Side-chain replacements in a nanobody against a DUF2442 protein

The target is a DUF2442 domain-containing protein from Bacteroidota.

Target sequence: MKNIIPYLKSATALPGYNLLVEFEDGIKGMIDLSAWKGKGVFQYWNDENNFKHFTITSDKKIEWNEDIDMDPDAFYLKLIGKTFEEYAGNKQLLRYSD

Starting nanobody, the binder, numbered sequentially rather than by an antibody scheme: QVQLQESGGGLVQAGGSLRLSCAASGSVSGLNFMGWYRQAPGKEREFVATISLRGRTGYADSVKGRFTISRDNAKNTVYLQMNSLKPEDTAVYYCAVSEGFIGRSVEAAEYWGQGTQVTVSS

In silico complex, binder last:
């Protein structure tokens, strides 16, 4: 796959189980994860300090523990309001025009 | 609301191959996680394989090296190529997706298909 979504640059926990995320192309926004709190393995987040303590891995995923990780690519698409197909097609065109 | 339609199950002899497909439709923008799970008679549903939007994969140890997950993001379709099938692989295989998380746990899945039967005879 030649077209990739920009990698996550930073993430900051905010009140109410929100993450403020910024991607390497400068896209920034808030992602609400509160719907997951208390469900199964996400009972780990019932202690809000556990929600706040995550790692951005070397391959740019967000990881809370061995059971809870996420790939933030879908968050990027949500923030820009595009499907992956729409984004991948546009990125190919932009890439060639550089 | 997301609807999932599995296909490709069936009866196959040990050592054989099958390819499962699952198409997601409805409100499918931003599906972060697509995966396969299975449930054998009398057992709990278990993780088989997962694939992220970017193509990162994970596999249960019992299928590693024999099964390959892939996805076509333009079609919101996930596939499971199952090779070197064993009688122990007999189960109902479920497609699952999530907008939120990419994870190996059953709780990460938001939407489930109805399942497709895979039967491996000796």
């Amino acid at each position: 796959m030649k077209n990739i979504i920009p990698y996550l640059k930073s993430a900051t926990a905010l009140p109410g189980y929100n993450l403020l995320v910024e991607f390497e192309d400068g896209i920034k926004g808030m992602i609400d994860l509160s719907a997951w709190k208390g469900k199964g393995v996400f009972q780990y987040w019932n202690d809000e300090n556990n929600f706040k303590h995550f790692t951005i891995t070397s391959d740019k995923k967000i990881e809370w523990n061995e059971d809870i990780d996420m790939d933030p690519d879908a968050f990027y698409l949500k923030l820009i309001g595009k499907t992956f197909e729409e984004y991948a097609g546009n990125k190919q065109l932009l890439r060639y025009s550089d | 609301q997301v609807q999932l339609q599995e296909s490709g199950g069936g009866l196959v002899q040990a050592g054989g191959s099958l390819r499962l497909s699952c198409a997601a439709s409805g409100s499918v923008s931003g599906l972060n996680f697509m995966g396969w799970y299975r449930q054998a008679p009398g057992k709990e549903r278990e993780f088989v394989a997962t694939i992220s939007l970017r193509g990162r994969t994970g596999y249960a140890d019992s299928v590693k090296g024999r099964f390959t997950i892939s996805r076509d993001n333009a079609k919101n379709t996930v596939y499971l190529q199952m090779n070197s099938l064993k009688p122990e692989d007999t189960a109902v295989y479920y497609c699952a997706v999530s907008e939120g998380f990419i994870g190996r746990s059953v709780e990460a899945a938001e939407y489930w298909g109805q399942g497709t039967q895979v039967t491996v005879s000796s």

All structures and binding outcomes here are computational predictions, and none has been measured.

The first variant combines N32E, S52N, L53Y and F101H. Binder N32 and S52 hydrogen-bond to target D71, L53 rests against target F84, and F101 against target L33, W36 and M70. Would one anticipate weaker binding than with the starting design?

Prediction: No, comparable binding is anticipated, so the starting design stays. The binder shifts, and E32 only grazes target L77. N52 bonds to target D71 and D73, Y53 stays on F84, and H101 bonds to the D71 backbone. Gains and losses may cancel.

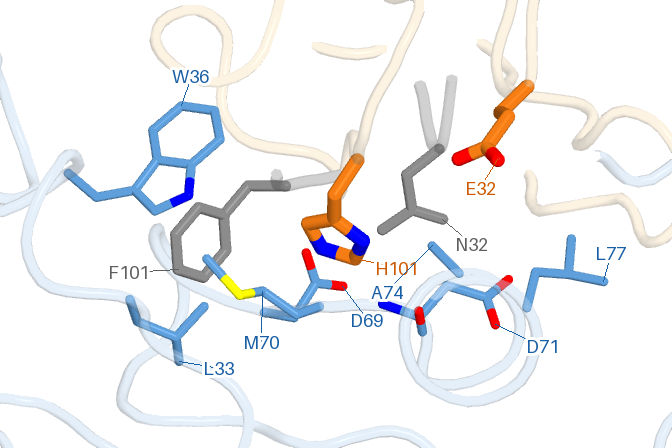
F101H and N32E near target W36, M70, D71 and L77, with old side chains gray, new ones orange and target residues blue. The close-ups each come from a single predicted structure, whose polar contacts are dashed; the description keeps to bonds found in a majority of the models.

Consider F101P alone, in the CDR3 loop, where the phenylalanine meets target L33, W36 and M70. Does it raise, lower or preserve binding?

Prediction: It raises binding and is carried forward. The binder repositions, with P101 against target M70, A74 and F75 and its backbone hydrogen-bonded to that of D71. A compact, rigid proline may help the loop settle on this nonpolar patch.

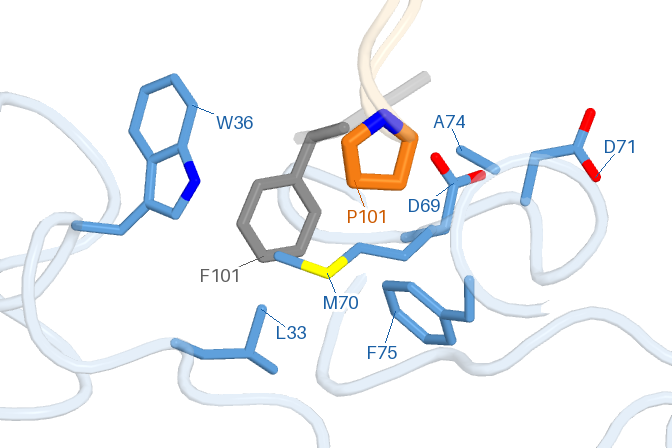
F101P beside target W36, M70, D71, A74 and F75.

Binder G30 has no steady contact, N32 now only brushes target D71 and A74, L53 meets F84, and I102 lies against W36, F42 and M70. How would binding shift with G30N, N32L, L53I and I102S?

Prediction: It would probably strengthen, and all four replacements are kept. N30 touches target T83 and bonds to the F84 backbone, L32 covers A74 and L77, I53 stays on F84, and S102 bonds to the D69 backbone. Matching polar groups to backbone and leucine to nonpolar side chains plausibly helps, though this variant cannot apportion credit.

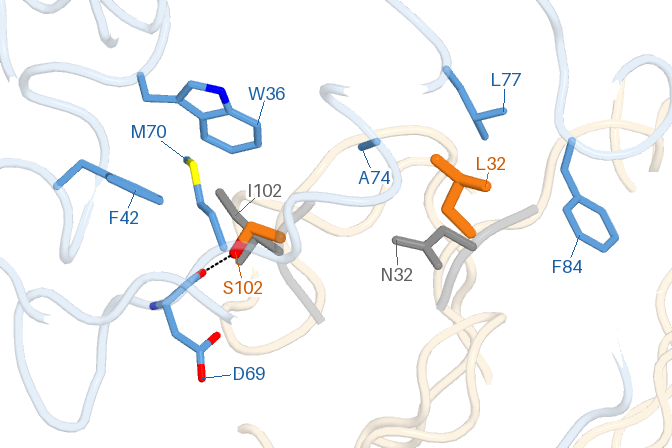
I102S and N32L among target W36, F42, D69, M70, A74 and L77.

In CDR2, binder R56 forms salt bridges with target D71 and D73 and hydrogen-bonds to the D59 backbone. Is R56G enhancing, neutral or detrimental to affinity?

Prediction: Detrimental, so arginine stays. Glycine makes no lasting contact, and this acidic patch probably needs the reach and positive charge it has lost.

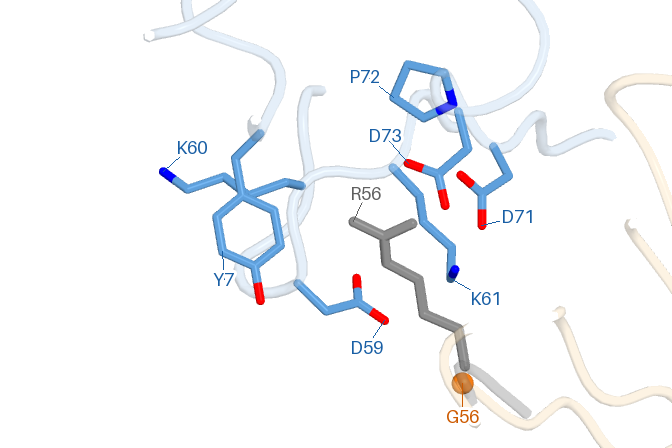
R56G near target D59, K61, D71 and D73.

Binder I51 only grazes target S97, while E107 lies against target K39 and G40. Would one anticipate I51N with E107A to bind less well than the best design so far?

Prediction: Yes, weaker binding is anticipated, and neither is kept. N51 has no steady contact, and A107 retains only target K39. Losing a negative charge near that lysine could matter, as could disturbing the binder's own packing at 51.

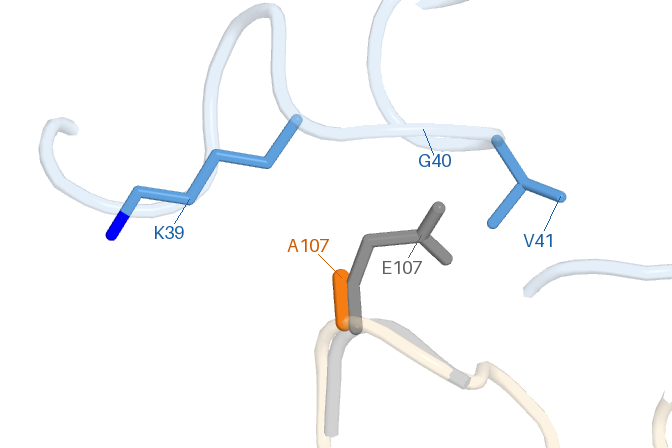
E107A beside target K39, G40 and V41.

Consider F33H with R104L. Binder F33 touches target D71, while R104 touches D67 and bonds to the E66 backbone. Does the pair raise, lower or preserve binding?

Prediction: It preserves binding, and the best design so far stands. H33 still meets target D71, and L104 moves against D69. The arginine's hydrogen bond appears dispensable here, unless other changes compensate.

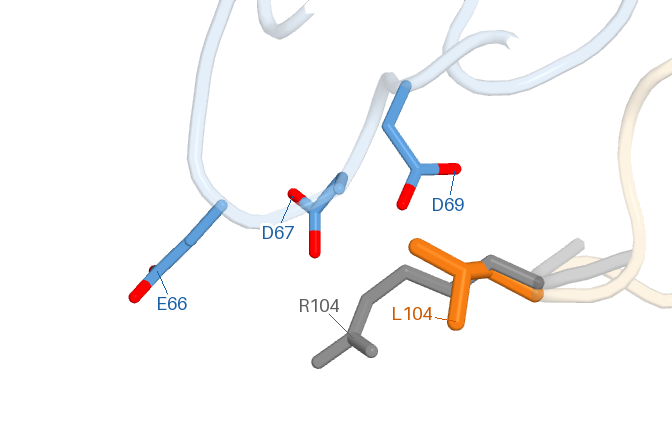
R104L near target E66, D67 and D69.

In CDR1, binder S29 rests against target E85, and their backbones share a hydrogen bond. How would binding shift with S29Q?

Prediction: It would probably not shift, so serine stays. Q29 keeps both interactions and also reaches target T83, apparently to little effect. A bond between backbones can survive a change of side chain.

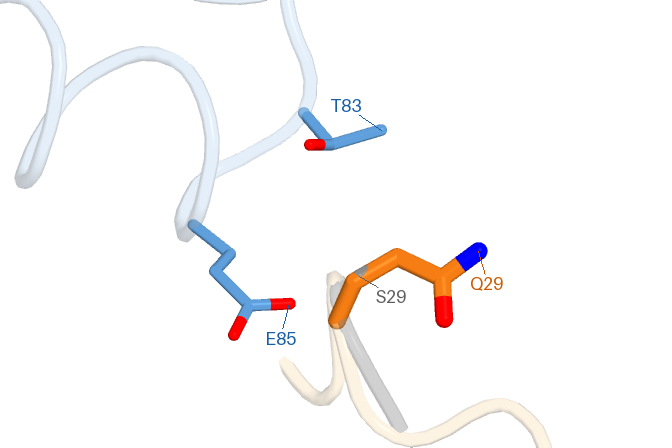
S29Q beside target T83 and E85.

Binder N30 touches target T83 and hydrogen-bonds to the F84 backbone. Is the reversal N30G enhancing, neutral or detrimental to affinity?

Prediction: Detrimental, and asparagine is retained. Glycine loses both contacts and probably loosens the loop. This isolates one of the four replacements adopted together and suggests that N30 contributes in its own right.

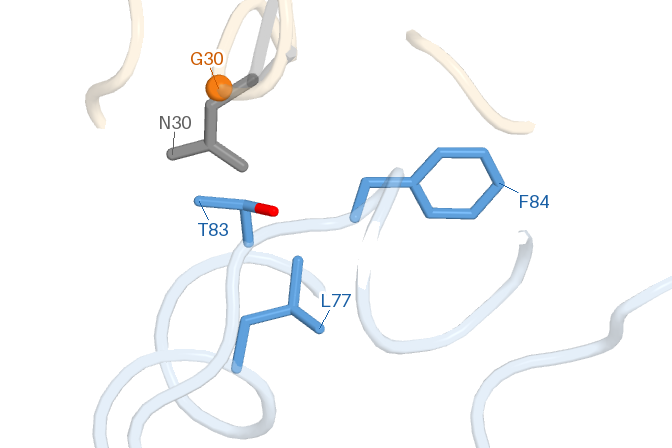
N30G near target L77, T83 and F84.

Binder S102 touches target M70 and bonds to the D69 backbone, while R104 touches D67 and bonds to the E66 backbone. Would one anticipate weaker binding with S102F and R104H?

Prediction: Yes, weaker binding is anticipated, so both are dropped. F102 only skims target D69 and D71, whereas H104 keeps the E66 bond and adds one to D69. Losing the small serine and its hydrogen bond is the likelier cause, though it is not tested alone.

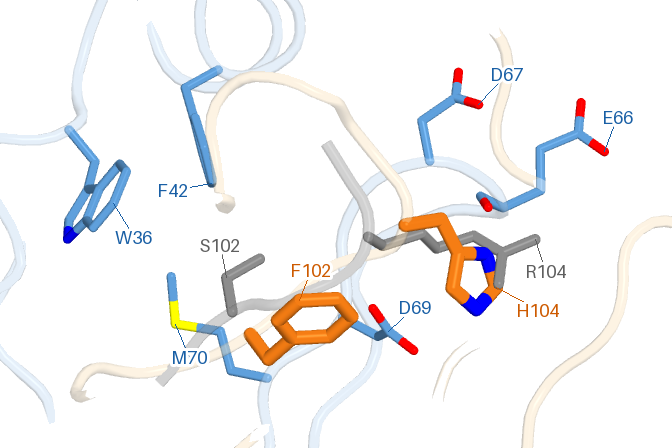
R104H and S102F near target E66, D67, D69 and M70.

Consider L32A with E107V. Binder L32 covers target A74 and L77, and E107 meets K39 and G40. Does the pair raise, lower or preserve binding?

Prediction: It lowers binding and is set aside. A32 hardly reaches target A74, and V107 lies against G40 and V41. The binder shifts, losing its backbone bonds from S29 to target E85 and from P101 to D71. Alanine may be too short to steady CDR1, but the lost glutamate could also matter.

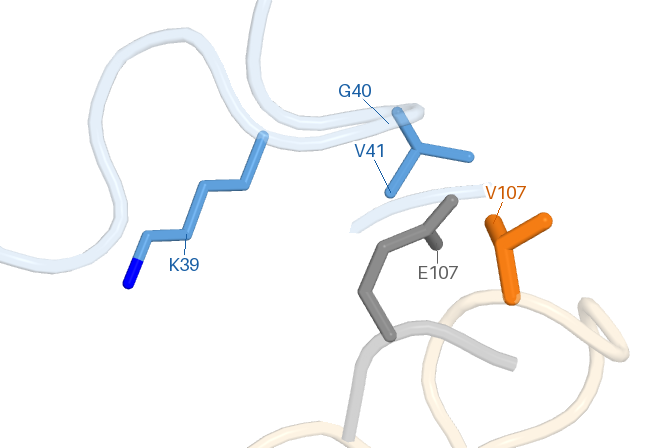
E107V beside target K39, G40 and V41.

Binder S29, N30 and I53 engage the target's T83 to E85 stretch, and R104 engages E66 and D67. How would binding shift with S29L, N30Y, I53W and R104Y?

Prediction: It would likely weaken greatly, and none is kept. W53 spreads over target I4, I5, D73 and F84, L29 still bonds to E85, and Y104 bonds to D69. However, Y30 has no steady contact, and binder S102 loses its bond to target D69. Larger side chains may gain surface at the expense of well-placed hydrogen bonds.

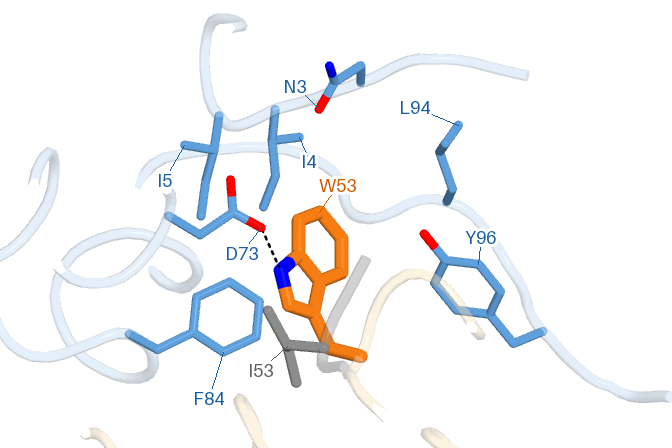
I53W among target I4, I5, D73 and F84.

Return to binder R56, with its salt bridges to target D71 and D73. Is R56E enhancing, neutral or detrimental to affinity?

Prediction: Strongly detrimental, so arginine stays again. E56 pairs with target K61 but brings a negative charge close to D71. Repulsion on top of the lost salt bridges would explain why glutamate fares worse than glycine.

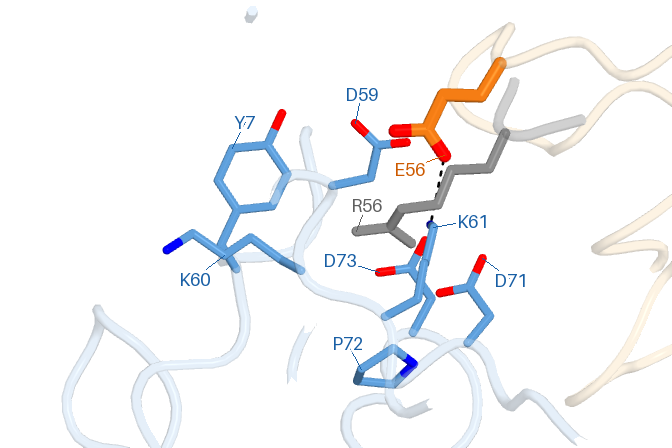
R56E near target D59, K61, D71 and D73.

Binder F33 touches target D71. Binder R54 forms a salt bridge with target D73, rests on Y7 and bonds to the I5 backbone. Would one anticipate F33L with R54S to bind less well than the best design so far?

Prediction: No, one would anticipate better binding, and both are carried forward. Binder L33 still meets target D71, and S54 hydrogen-bonds to D73. Elsewhere, binder L32 reaches target F84 and S102 reaches W36. Smaller side chains may allow a closer fit that outweighs the lost salt bridge, though their separate effects are unknown.

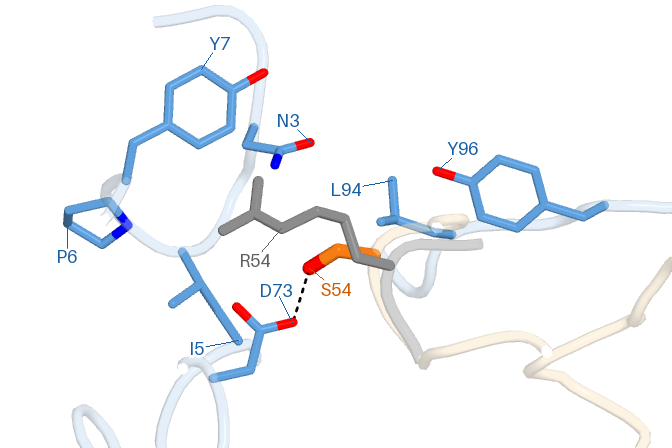
R54S near target I5, Y7 and D73.

Consider L33N with P101M. Binder L33 touches target D71, while P101 sits against W36, M70 and F75, its backbone bonded to that of D71. Does the pair raise, lower or preserve binding?

Prediction: It lowers binding sharply, and neither is adopted. N33 bonds to target D71. M101 keeps its backbone bond and F75 but trades W36 and M70 for I31, A74 and K78, while binder L32 loses target F84. A flexible methionine may fail to hold the loop as proline does, although N33 could share responsibility.

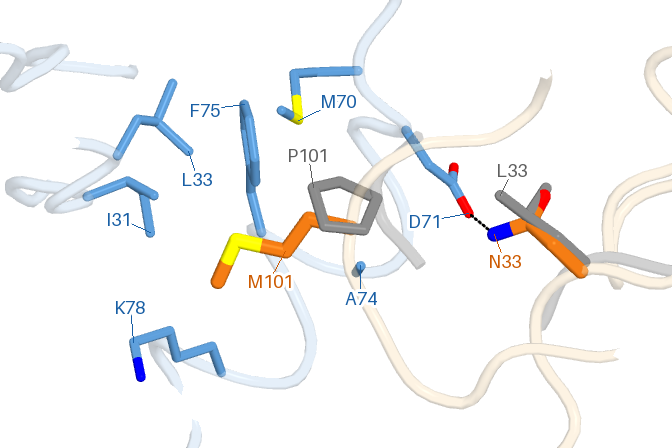
P101M and binder L33N near target I31, D71, A74, F75 and K78.

Binder S29 still lies against target E85, joined to it backbone to backbone. How would binding shift with S29F?

Prediction: It would probably strengthen, and F29 is kept. Phenylalanine retains both E85 interactions. Elsewhere, binder I53 and S54 gain contacts with target D73 and P101 gains A74, while S52 and P101 lose their bonds to target D71. The contacts do not clearly explain the improvement.

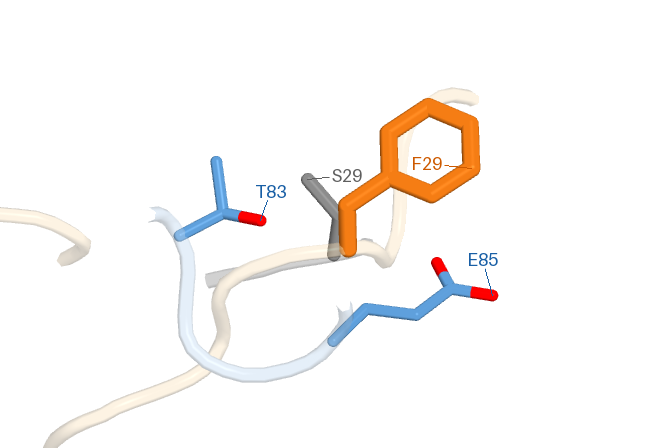
S29F beside target T83 and E85.

Binder I53 now nestles against target D73 and F84. Is I53D enhancing, neutral or detrimental to affinity?

Prediction: Strongly detrimental, so isoleucine remains. D53 touches only target F84, and backbone hydrogen bonds from binder S54 to target D73 and from S102 to D71 disappear. A negative charge probably fits poorly between an aromatic ring and an acidic side chain.

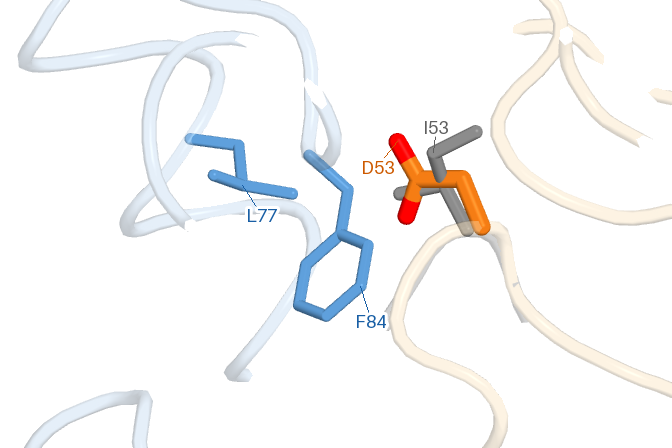
I53D near target L77 and F84, with the old binder laid onto the new pose.

Binder F29 meets target E85, L32 covers A74, L77 and F84, P101 sits against A74 and F75, and A108 touches W36. Would one anticipate weaker binding with F29L, L32Q, P101H and A108G?

Prediction: Yes, much weaker binding is anticipated, and all are discarded. L29, Q32 and G108 only graze the target, and the backbone bond to E85 is gone. H101 moves to target W36 and bonds to the D71 backbone. Loosening several nonpolar contacts at once probably accounts for the decline.

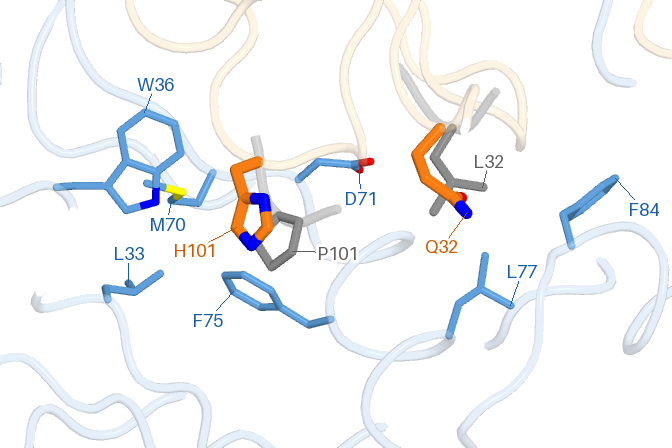
P101H and L32Q among target W36, D71, F75, L77 and F84.

The best design overall carries S29F, G30N, N32L, F33L, L53I, R54S, F101P and I102S. It is predicted to bind far better than the starting design, with a confidently modelled interface.

Final sequence: QVQLQESGGGLVQAGGSLRLSCAASGSVFNLLLMGWYRQAPGKEREFVATISISGRTGYADSVKGRFTISRDNAKNTVYLQMNSLKPEDTAVYYCAVSEGPSGRSVEAAEYWGQGTQVTVSS

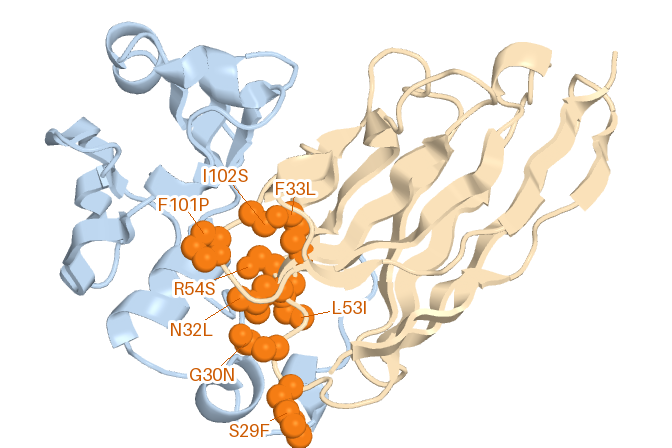
The whole final complex, with the target pale blue, the binder pale orange and side chains that differ from the start as orange spheres.

The predictions favor a binder that meets this target's acidic center with a long, positive side chain and its neighboring nonpolar surfaces with snug hydrophobic ones. Single replacements support arginine at binder position 56 for target D71 and D73, asparagine at 30 for the F84 backbone, and a nonpolar residue such as isoleucine at 53 against F84. They also favor proline at 101 against target A74 and F75, and phenylalanine at 29 beside E85.

Evidence from combined replacements is less certain. It favors leucine at binder position 32 for target A74, L77 and F84, leucine at 33, small serines at 54 and 102 for hydrogen bonds around target D69 to D73, and retaining glutamate at 107 near G40. Not every acidic patch seems to need arginine, since variants lacking it at 54 or 104 can hold or improve predicted binding.

The predictions argue against negative charge at binder positions 53 and 56, glycine at 30 or 56, and added bulk that sacrifices hydrogen bonds to the target's backbone.